The target is the phage head closure protein from Staphylococcus pettenkoferi.

Target sequence: MAYHFNNRIEILDIIESDGPEAGMSYEKVVAKPWADIKTLKGSEYIQSDLEVNEEPIRFIIRYRKGITTQQTVRYDGKRYNIKSVANDNGRNHTLTLFATTSE

Starting binder: SKLEILNEIEAIIRKVEIEGEKNGEKSEEYKQLLYEAPDKAWDVSVGKEDYDPKKESGRSYVKRLKRFVAEEKAQ

Computed backbone of the complex, before any changes:
Amino acid sequence: MAYHFNNRIEILDIIESDGPEAGMSYEKVVAKPWADIKTLKGSEYIQSDLEVNEEPIRFIIRYRKGITTQQTVRYDGKRYNIKSVANDNGRNHTLTLFATTSE
Amino acid sequence: SKLEILNEIEAIIRKVEIEGEKNGEKSEEYKQLLYEAPDKAWDVSVGKEDYDPKKESGRSYVKRLKRFVAEEKAQ
Repeated sequence: MAYHFNNRIEILDIIESDGPEAGMSYEKVVAKPWADIKTLKGSEYIQSDLEVNEEPIRFIIRYRKGITTQQTVRYDGKRYNIKSVANDNGRNHTLTLFATTSE
Repeated sequence: SKLEILNEIEAIIRKVEIEGEKNGEKSEEYKQLLYEAPDKAWDVSVGKEDYDPKKESGRSYVKRLKRFVAEEKAQ
């Protein structure tokens, strides 16, 4: 088995207020999947096109619909912006969420 | 659909119970099978049904999950 889904994460939609309080937003939890978490190692950083202040991470979850790059992952008190979603081998088995945070 | 998700949860419960009897509740496979269920239960309950392994045993959760599925199917 290549993956161990032992880390609970939250998938958030960011909802902007459409009222008189312009610029207000809130987070809505839309899923709480279990994930395997893979951080990039030094050699993988060299191959990536990340900015200096960005910290990359991969969240591997079981397949589900509705995950988009407009969403955020919350894990261990940090928020990670989803940059891409890969359906591993197109088999609807697992999704890899490539995400980044700047702190 | 809701019914399809509930049937999937029941299938997961059967696999979890078989694995638990065969290899015990501490096996990695037991845990991986069990963890398929909370996400589905969270979805179908609109966030009211969840599981925290730090506060509840897998066996207790399975009992509670069976009750949840039965109640939802009776609606």

Every structure and every change in binding described here is a computed prediction, not a measurement.

Round 1 makes two substitutions in the binder, Ile5→Glu + Val46→Glu, and the predicted affinity exceeds that of the starting design. Position 5 sits in the first helix and position 46 in a loop, and neither has a lasting contact with the target before or after. The visible change is in the second helix, where the binder's Asp39 gives up a salt bridge to the target's Arg64, forms one with Arg62 and gains a hydrogen bond to the backbone of Trp34. That rearrangement may account for the gain, though the contacts don't show how the glutamates bring it about or which one matters. Both are carried forward.

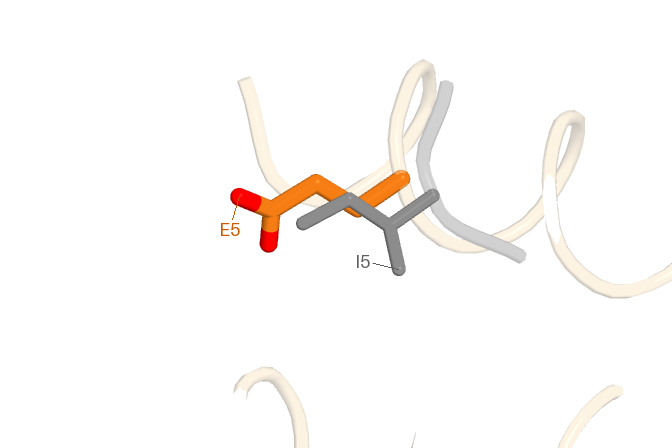
Ile5→Glu, with the old side chain in gray and the new one in orange; target residues are blue in these close-ups, but none is near enough to appear here. Here and below, any dashes link polar atoms that lie close in one sampled model; the text counts only contacts that most of the models share.

Round 2 tries Glu36→Leu in the binder's second helix, and predicted affinity is compromised. The glutamate rests against the target's Arg62, and so does the leucine. Nearby, however, the binder's Asp39 returns to Arg64, losing both its salt bridge to Arg62 and its hydrogen bond to the Trp34 backbone. Undoing the arrangement from round 1 is a plausible cause of the drop. Glu36 stays.

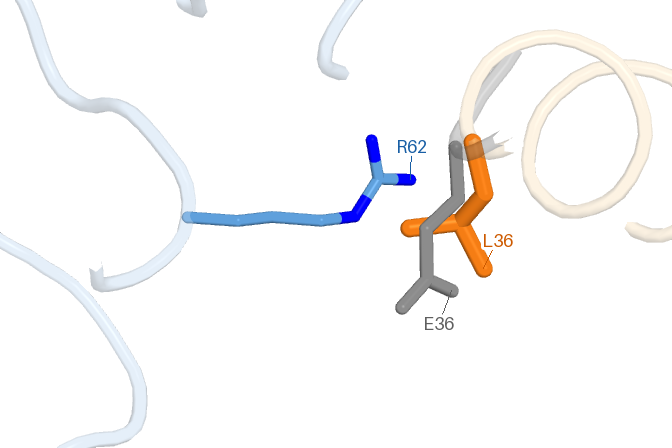
Glu36→Leu beside the target's Arg62.

Round 3 brings Glu49→Ile, which makes the modelled interaction stronger than in the best design so far. The substitution replaces a charged side chain in a binder loop with a branched hydrophobic one. Neither residue keeps up any contact with the target, so the contacts leave the gain unexplained. Ile49 joins the design.

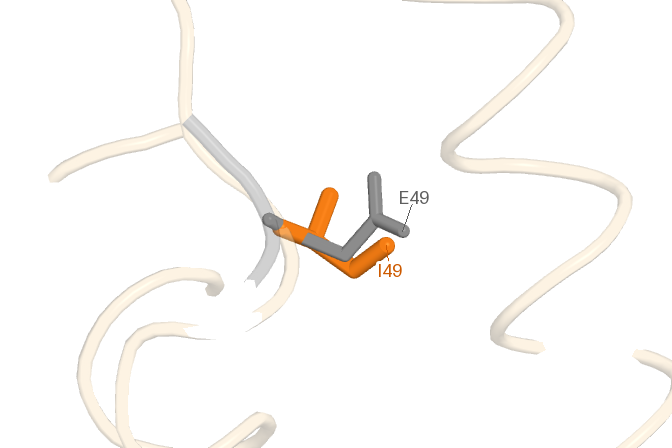
Glu49→Ile, with no target residue close enough to be shown.

In round 4, the substitution is Glu36→Gln, and its predicted affinity trails that of the best design so far. Glutamine has nearly the shape of glutamate, without the charge, and it lies against the target's Arg62 in the same way. Elsewhere the binder's Glu28 gains a hydrogen bond to the target's Asn6, while the binder's Asp39 loses touch with the target's Pro33. As with leucine, the direct contact survives and Asp39 is disturbed, which hints that the cost is indirect. Glutamine is not kept.

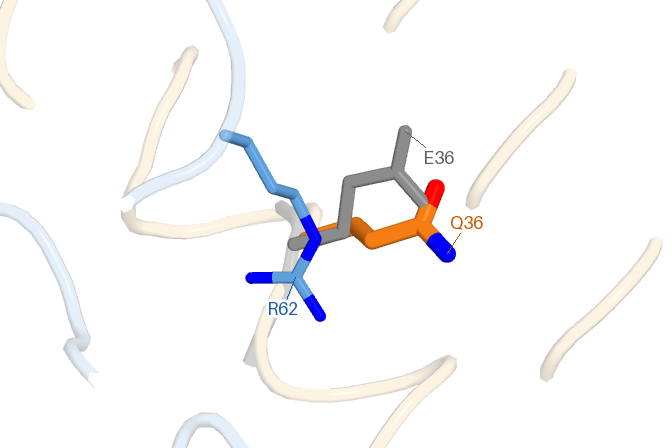
Glu36→Gln next to the target's Arg62.

Round 5 tests Pro38→Ser, and predicted affinity is greatly improved. The proline, in the binder's second helix, only grazes the target's Arg8 and Trp34, whereas the serine makes a hydrogen bond to Trp34. The binder's Gln32 also gains a hydrogen bond to the target's Arg62, although Glu28 eases away from the target's His4 and Tyr35 from Asn6.

Serine probably helps by putting a small polar group where the target has a partner for it. It also restores the backbone NH that proline lacks, which may let the helix settle more comfortably. Ser38 is carried forward.

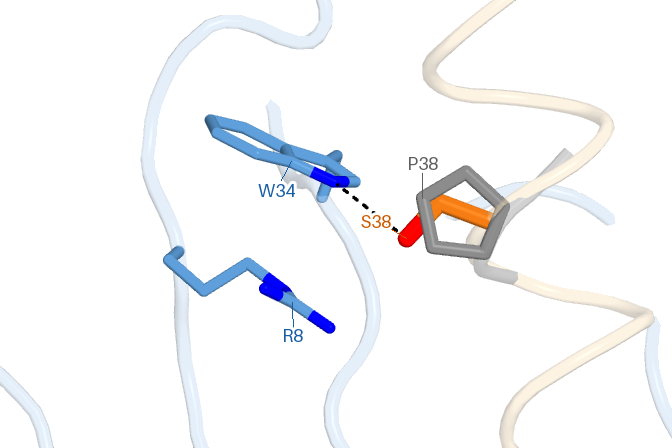
Pro38→Ser with the target's Arg8 and Trp34.

Round 6 combines Glu28→Ser + Asp39→Val, both in the second helix, and the predicted interaction is far weaker than in the best design so far. The variant cannot be placed reliably on the target, so only the old contacts offer clues. Glu28 was just brushing the target's His4 and Asn6. Asp39 was much busier, lying against Pro33, hydrogen bonding to the Trp34 backbone and pairing with Arg62. Valine can make neither polar interaction, so it is the likelier culprit, but this round cannot separate the two substitutions. Both are dropped.

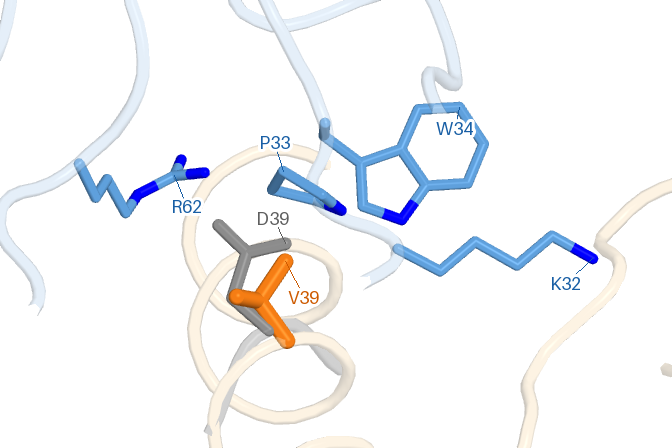
Asp39→Val, laid onto the earlier design's pose, with the target's Lys32, Pro33, Trp34 and Arg62.

Round 7 pairs Asp43→Phe + Asp50→Gln, and the expected affinity falls far below that of the best design so far. Again there is no trustworthy model of the complex. The binder's Asp43, in the second helix, had formed a salt bridge with the target's Arg64, and Asp50, in the following loop, had bridged to Arg8 and Lys32. Neither replacement carries a charge, so the loss of these pairings is a reasonable explanation, though the share of each is unknown. The aspartates stay.

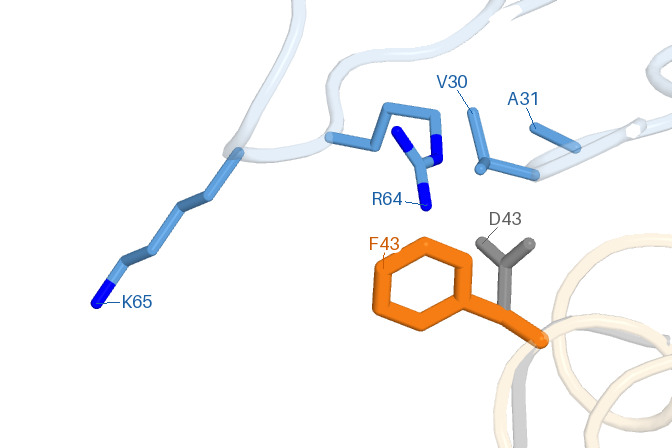
Asp43→Phe, overlaid on the earlier design's pose, with the target's Val30, Ala31, Arg64 and Lys65.

Round 8 puts Asp50→Trp + Pro53→Tyr into that loop, and predicted affinity is severely compromised. No dependable pose emerges. Tryptophan cannot replace the salt bridges from Asp50 to the target's Arg8 and Lys32, and tyrosine displaces a compact proline that sat against the target's Trp34. Lost charge, extra bulk and a less rigid loop could all contribute. Rounds 7 and 8 both remove Asp50, which points to its importance without isolating it. Neither substitution is kept.

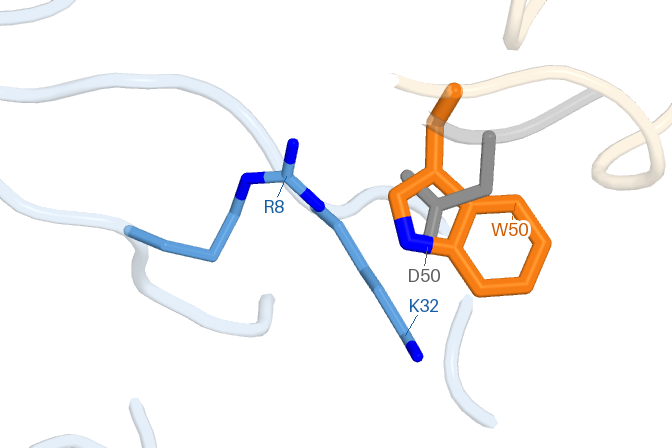
Asp50→Trp near the target's Arg8 and Lys32.

Round 9 tries Glu28→Asp + Glu36→His, and the modelled interaction is neither clearly stronger nor weaker than in the best design so far. The shorter Asp28 turns a glancing contact into a hydrogen bond with the target's His4, and His36 leans on the target's Arg62 as glutamate did. Meanwhile the binder's Gln32 loses a hydrogen bond to Arg62. The gain and the loss may roughly cancel, and the design is left as it was.

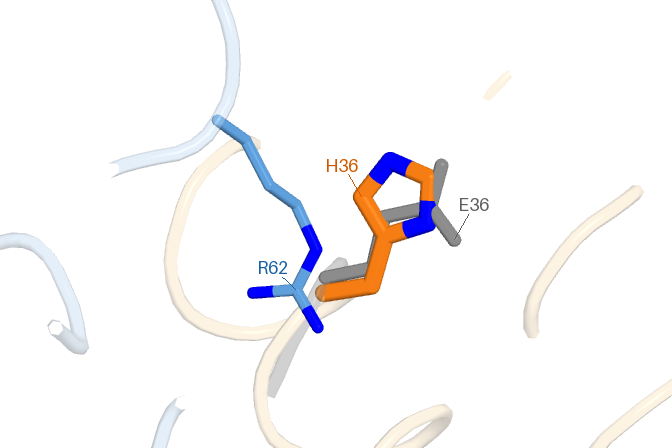
Glu36→His alongside the target's Arg62.

Round 10 tests Asp39→Glu, whose predicted affinity about equals that of the best design so far. The longer acid preserves the contact with the target's Pro33, the hydrogen bond to the Trp34 backbone and the salt bridge with Arg62. It also lies against Trp34, and the binder's Tyr35 regains contact with the target's Asn6, with no evident benefit. Set beside the valine of round 6, this suggests that the carboxylate matters more than the length of its tether. Asp39 remains.

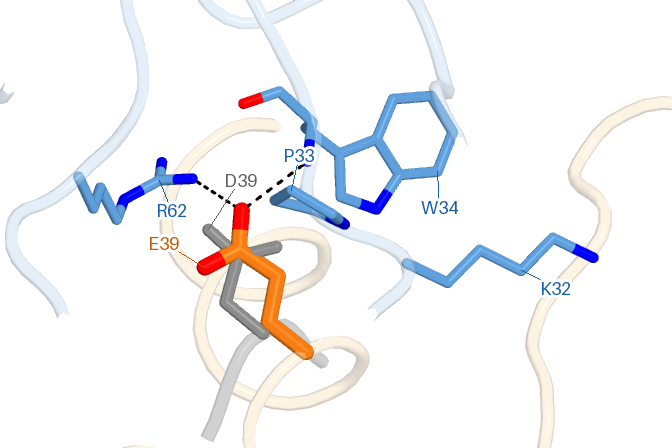
Asp39→Glu among the target's Lys32, Pro33, Trp34 and Arg62.

Round 11 introduces Tyr35→Trp in the second helix, and predicted affinity is sharply reduced. The binder's tyrosine nestles against two target aromatics, Phe5 and Trp34. Tryptophan touches both and reaches Asn6 as well, so no lost contact explains the result. The larger ring may fit awkwardly, or the tyrosine hydroxyl may matter in some way the contacts miss. Touching more of the target need not mean fitting it better, and Tyr35 stays.

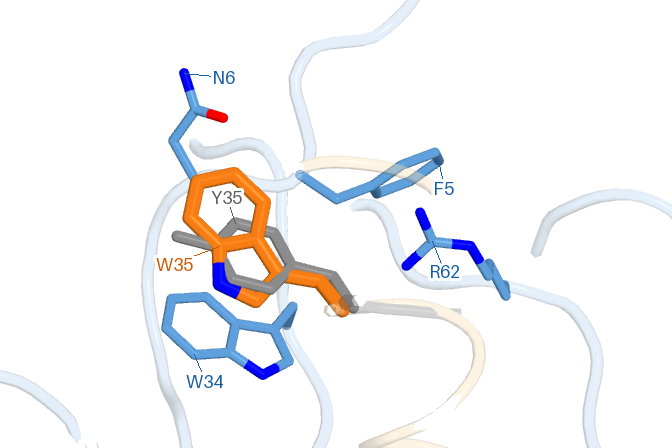
Tyr35→Trp with the target's Phe5, Asn6, Trp34 and Arg62.

Round 12 makes Gln32→Asp + Trp42→Leu, both in the second helix, and the computed interaction is much weaker than in the best design so far. The binder's Gln32 had hydrogen bonded to the target's Phe5 backbone, Asn6 and Arg62, while the shorter aspartate only skims His4 and Arg62. Trp42 had spread across the target's Val29, Val30, Ala31 and Lys32, of which leucine reaches only Lys32.

There are smaller shifts too, with the binder's Tyr35 meeting Asn6 and Asp39 moving its packing from Pro33 to Trp34. Losing either the hydrogen bond network or the broad ring could be costly, and the round does not tell them apart. Both original residues are retained.

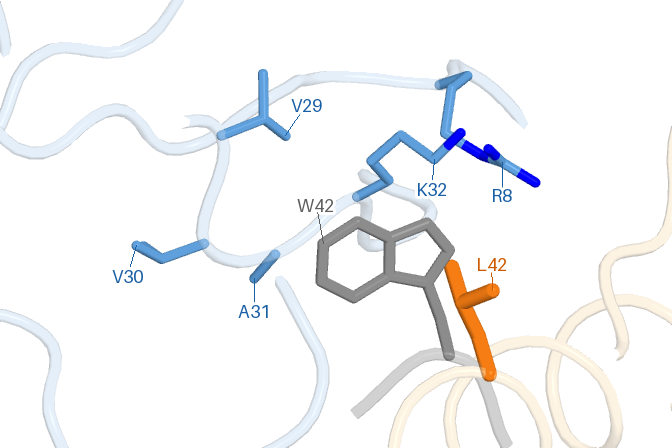
Trp42→Leu with the target's Arg8, Val29, Val30, Ala31 and Lys32.

In round 13, Tyr35→Ile gives a predicted affinity well short of that of the best design so far. Isoleucine still touches the target's Phe5 and Trp34, so the partners are unchanged, but it offers neither a flat ring nor a hydroxyl. With both a larger aromatic and a smaller aliphatic residue faring badly, the inference is that this spot favors tyrosine's particular shape and chemistry over hydrophobicity in general. Isoleucine is discarded.

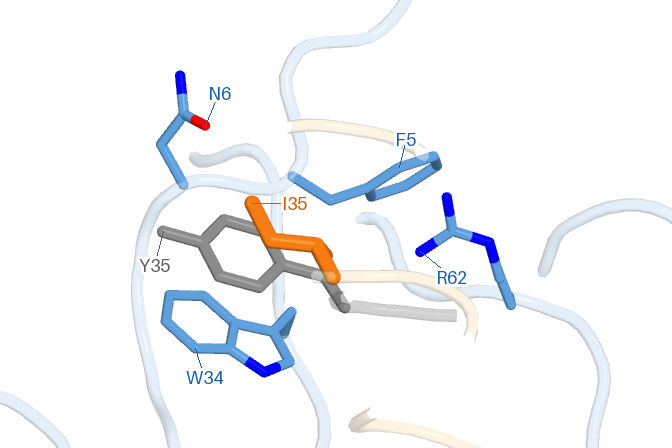
Tyr35→Ile with the target's Phe5, Asn6, Trp34 and Arg62.

Round 14 takes Glu28→Asp by itself, and predicted affinity is essentially unaltered. As in round 9, the binder's Asp28 hydrogen bonds to the target's His4 while Gln32 loses a hydrogen bond to Arg62. That trade therefore comes with the aspartate, and the accompanying His36 seems to have made little difference. Glu28 remains.

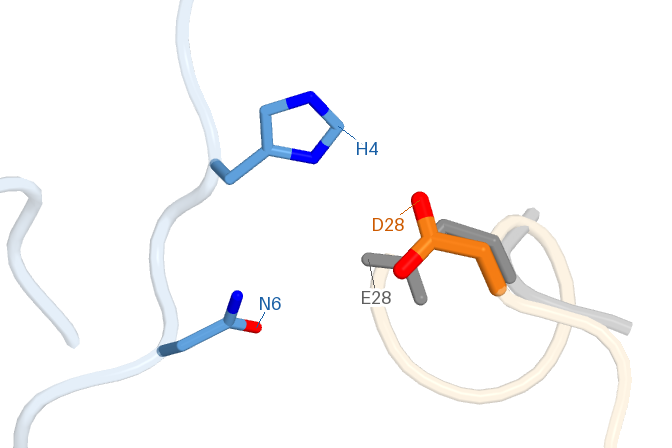
Glu28→Asp near the target's His4 and Asn6.

Round 15 reverses a charge with Glu36→Arg, leaving the predicted interaction about as strong as in the best design so far. The new arginine lies against the target's Arg62, as glutamate did. Two positive side chains might be expected to repel, so the result argues that charge pairing is not this position's main job. The contact may rely more on the nonpolar stem of the side chain. Glu36 is kept.

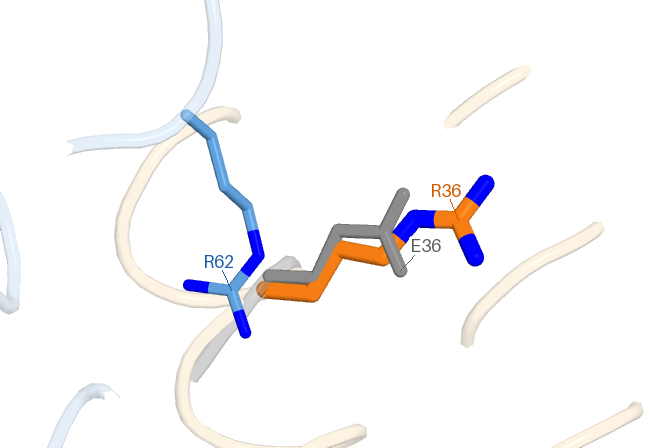
Glu36→Arg beside the target's Arg62.

Round 16 combines Glu28→Leu + Glu36→Ala, and the expected affinity roughly matches that of the best design so far. Leu28 gives up the faint contact with the target's His4 and Asn6, while even the small Ala36 still touches Arg62. Neither glutamate appears essential, which adds to the suspicion that Val39 drove the loss in round 6. The setbacks with leucine and glutamine at position 36 came before Ser38 was introduced, so the background may matter; no simple rule of size or charge covers all the variants. The pair is not adopted.

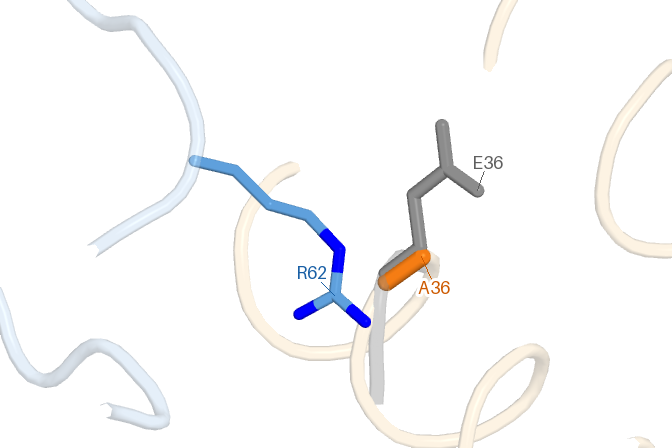
Glu36→Ala next to the target's Arg62.

Round 17 tests Gln32→Leu, and predicted affinity is heavily compromised. The binder's leucine rests against the target's Phe5 and Arg62 and keeps the backbone hydrogen bond to Arg62, but it cannot reproduce the glutamine side chain's bonds to the Phe5 backbone, Asn6 and Arg62.

The effects spread along the interface. The binder's Ser38 and Asp39 lose their hydrogen bonds to the target's Trp34, and Asp39 leaves Pro33. In their place, Glu36 forms a salt bridge with Arg62, the Tyr51 backbone bonds to Trp34, and Asp52 settles against Trp34. These new contacts evidently do not compensate, suggesting that the glutamine amide helps hold the whole helix in position. Gln32 stays.

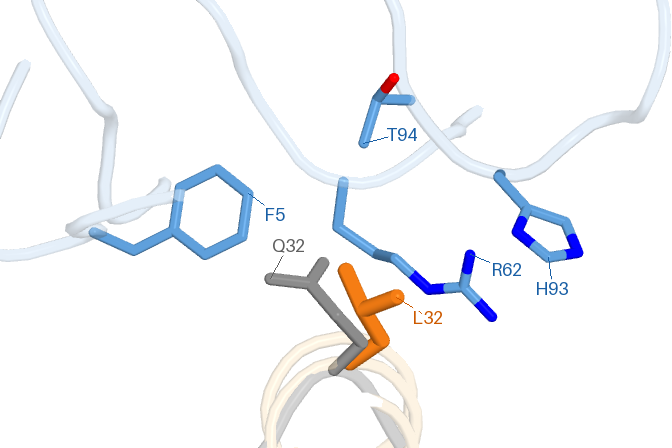
Gln32→Leu, with the old binder laid onto the new pose, among the target's Phe5, Arg62, His93 and Thr94.

The best design overall is the one from round 5, carrying Ile5→Glu + Pro38→Ser + Val46→Glu + Glu49→Ile. It is predicted to bind far better than the starting design, and its interface is modelled with confidence.

Final binder: SKLEELNEIEAIIRKVEIEGEKNGEKSEEYKQLLYEASDKAWDVSEGKIDYDPKKESGRSYVKRLKRFVAEEKAQ

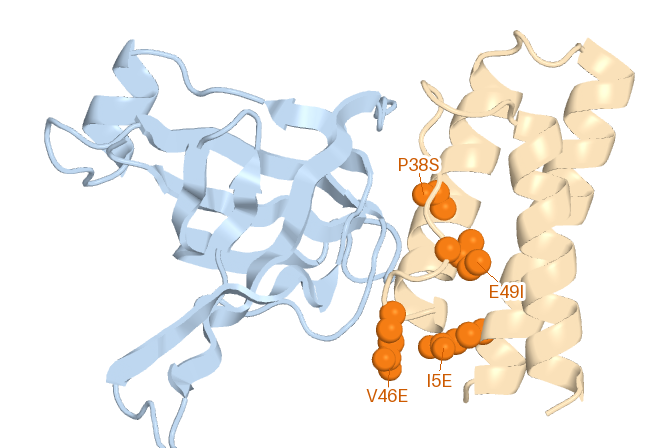
The final complex, with the target in pale blue, the binder in pale orange and the side chains that differ from the start as orange spheres.

Against this target, the predictions favor a binder that works through its second helix and the loop after it. The best-supported choices are glutamine at 32, bonding to the target's Phe5 backbone, Asn6 and Arg62; tyrosine at 35, against Phe5 and Trp34; and serine at 38, bonding to Trp34. Position 39 accepts either aspartate or glutamate to engage Arg62 and the Trp34 backbone.

The predictions also favor keeping the broad ring of the binder's Trp42 over the target's Val29 to Lys32, Asp43 opposite Arg64, Asp50 opposite Arg8 and Lys32, and Pro53 against Trp34, although these were only changed in pairs. Hydrogen bonds from the binder's Lys31 to Asn6 and from its Tyr51 backbone to Arg8 complete the modelled interface but are untested. Position 28 is forgiving, and position 36 takes several residues with no predicted gain over glutamate.

The things to avoid, as far as the predictions go, are proline at 38, leucine at 32, tryptophan or isoleucine at 35, and combinations that shrink Trp42 or remove the acids at 39, 43 and 50. Leucine and glutamine at 36 also deserve caution.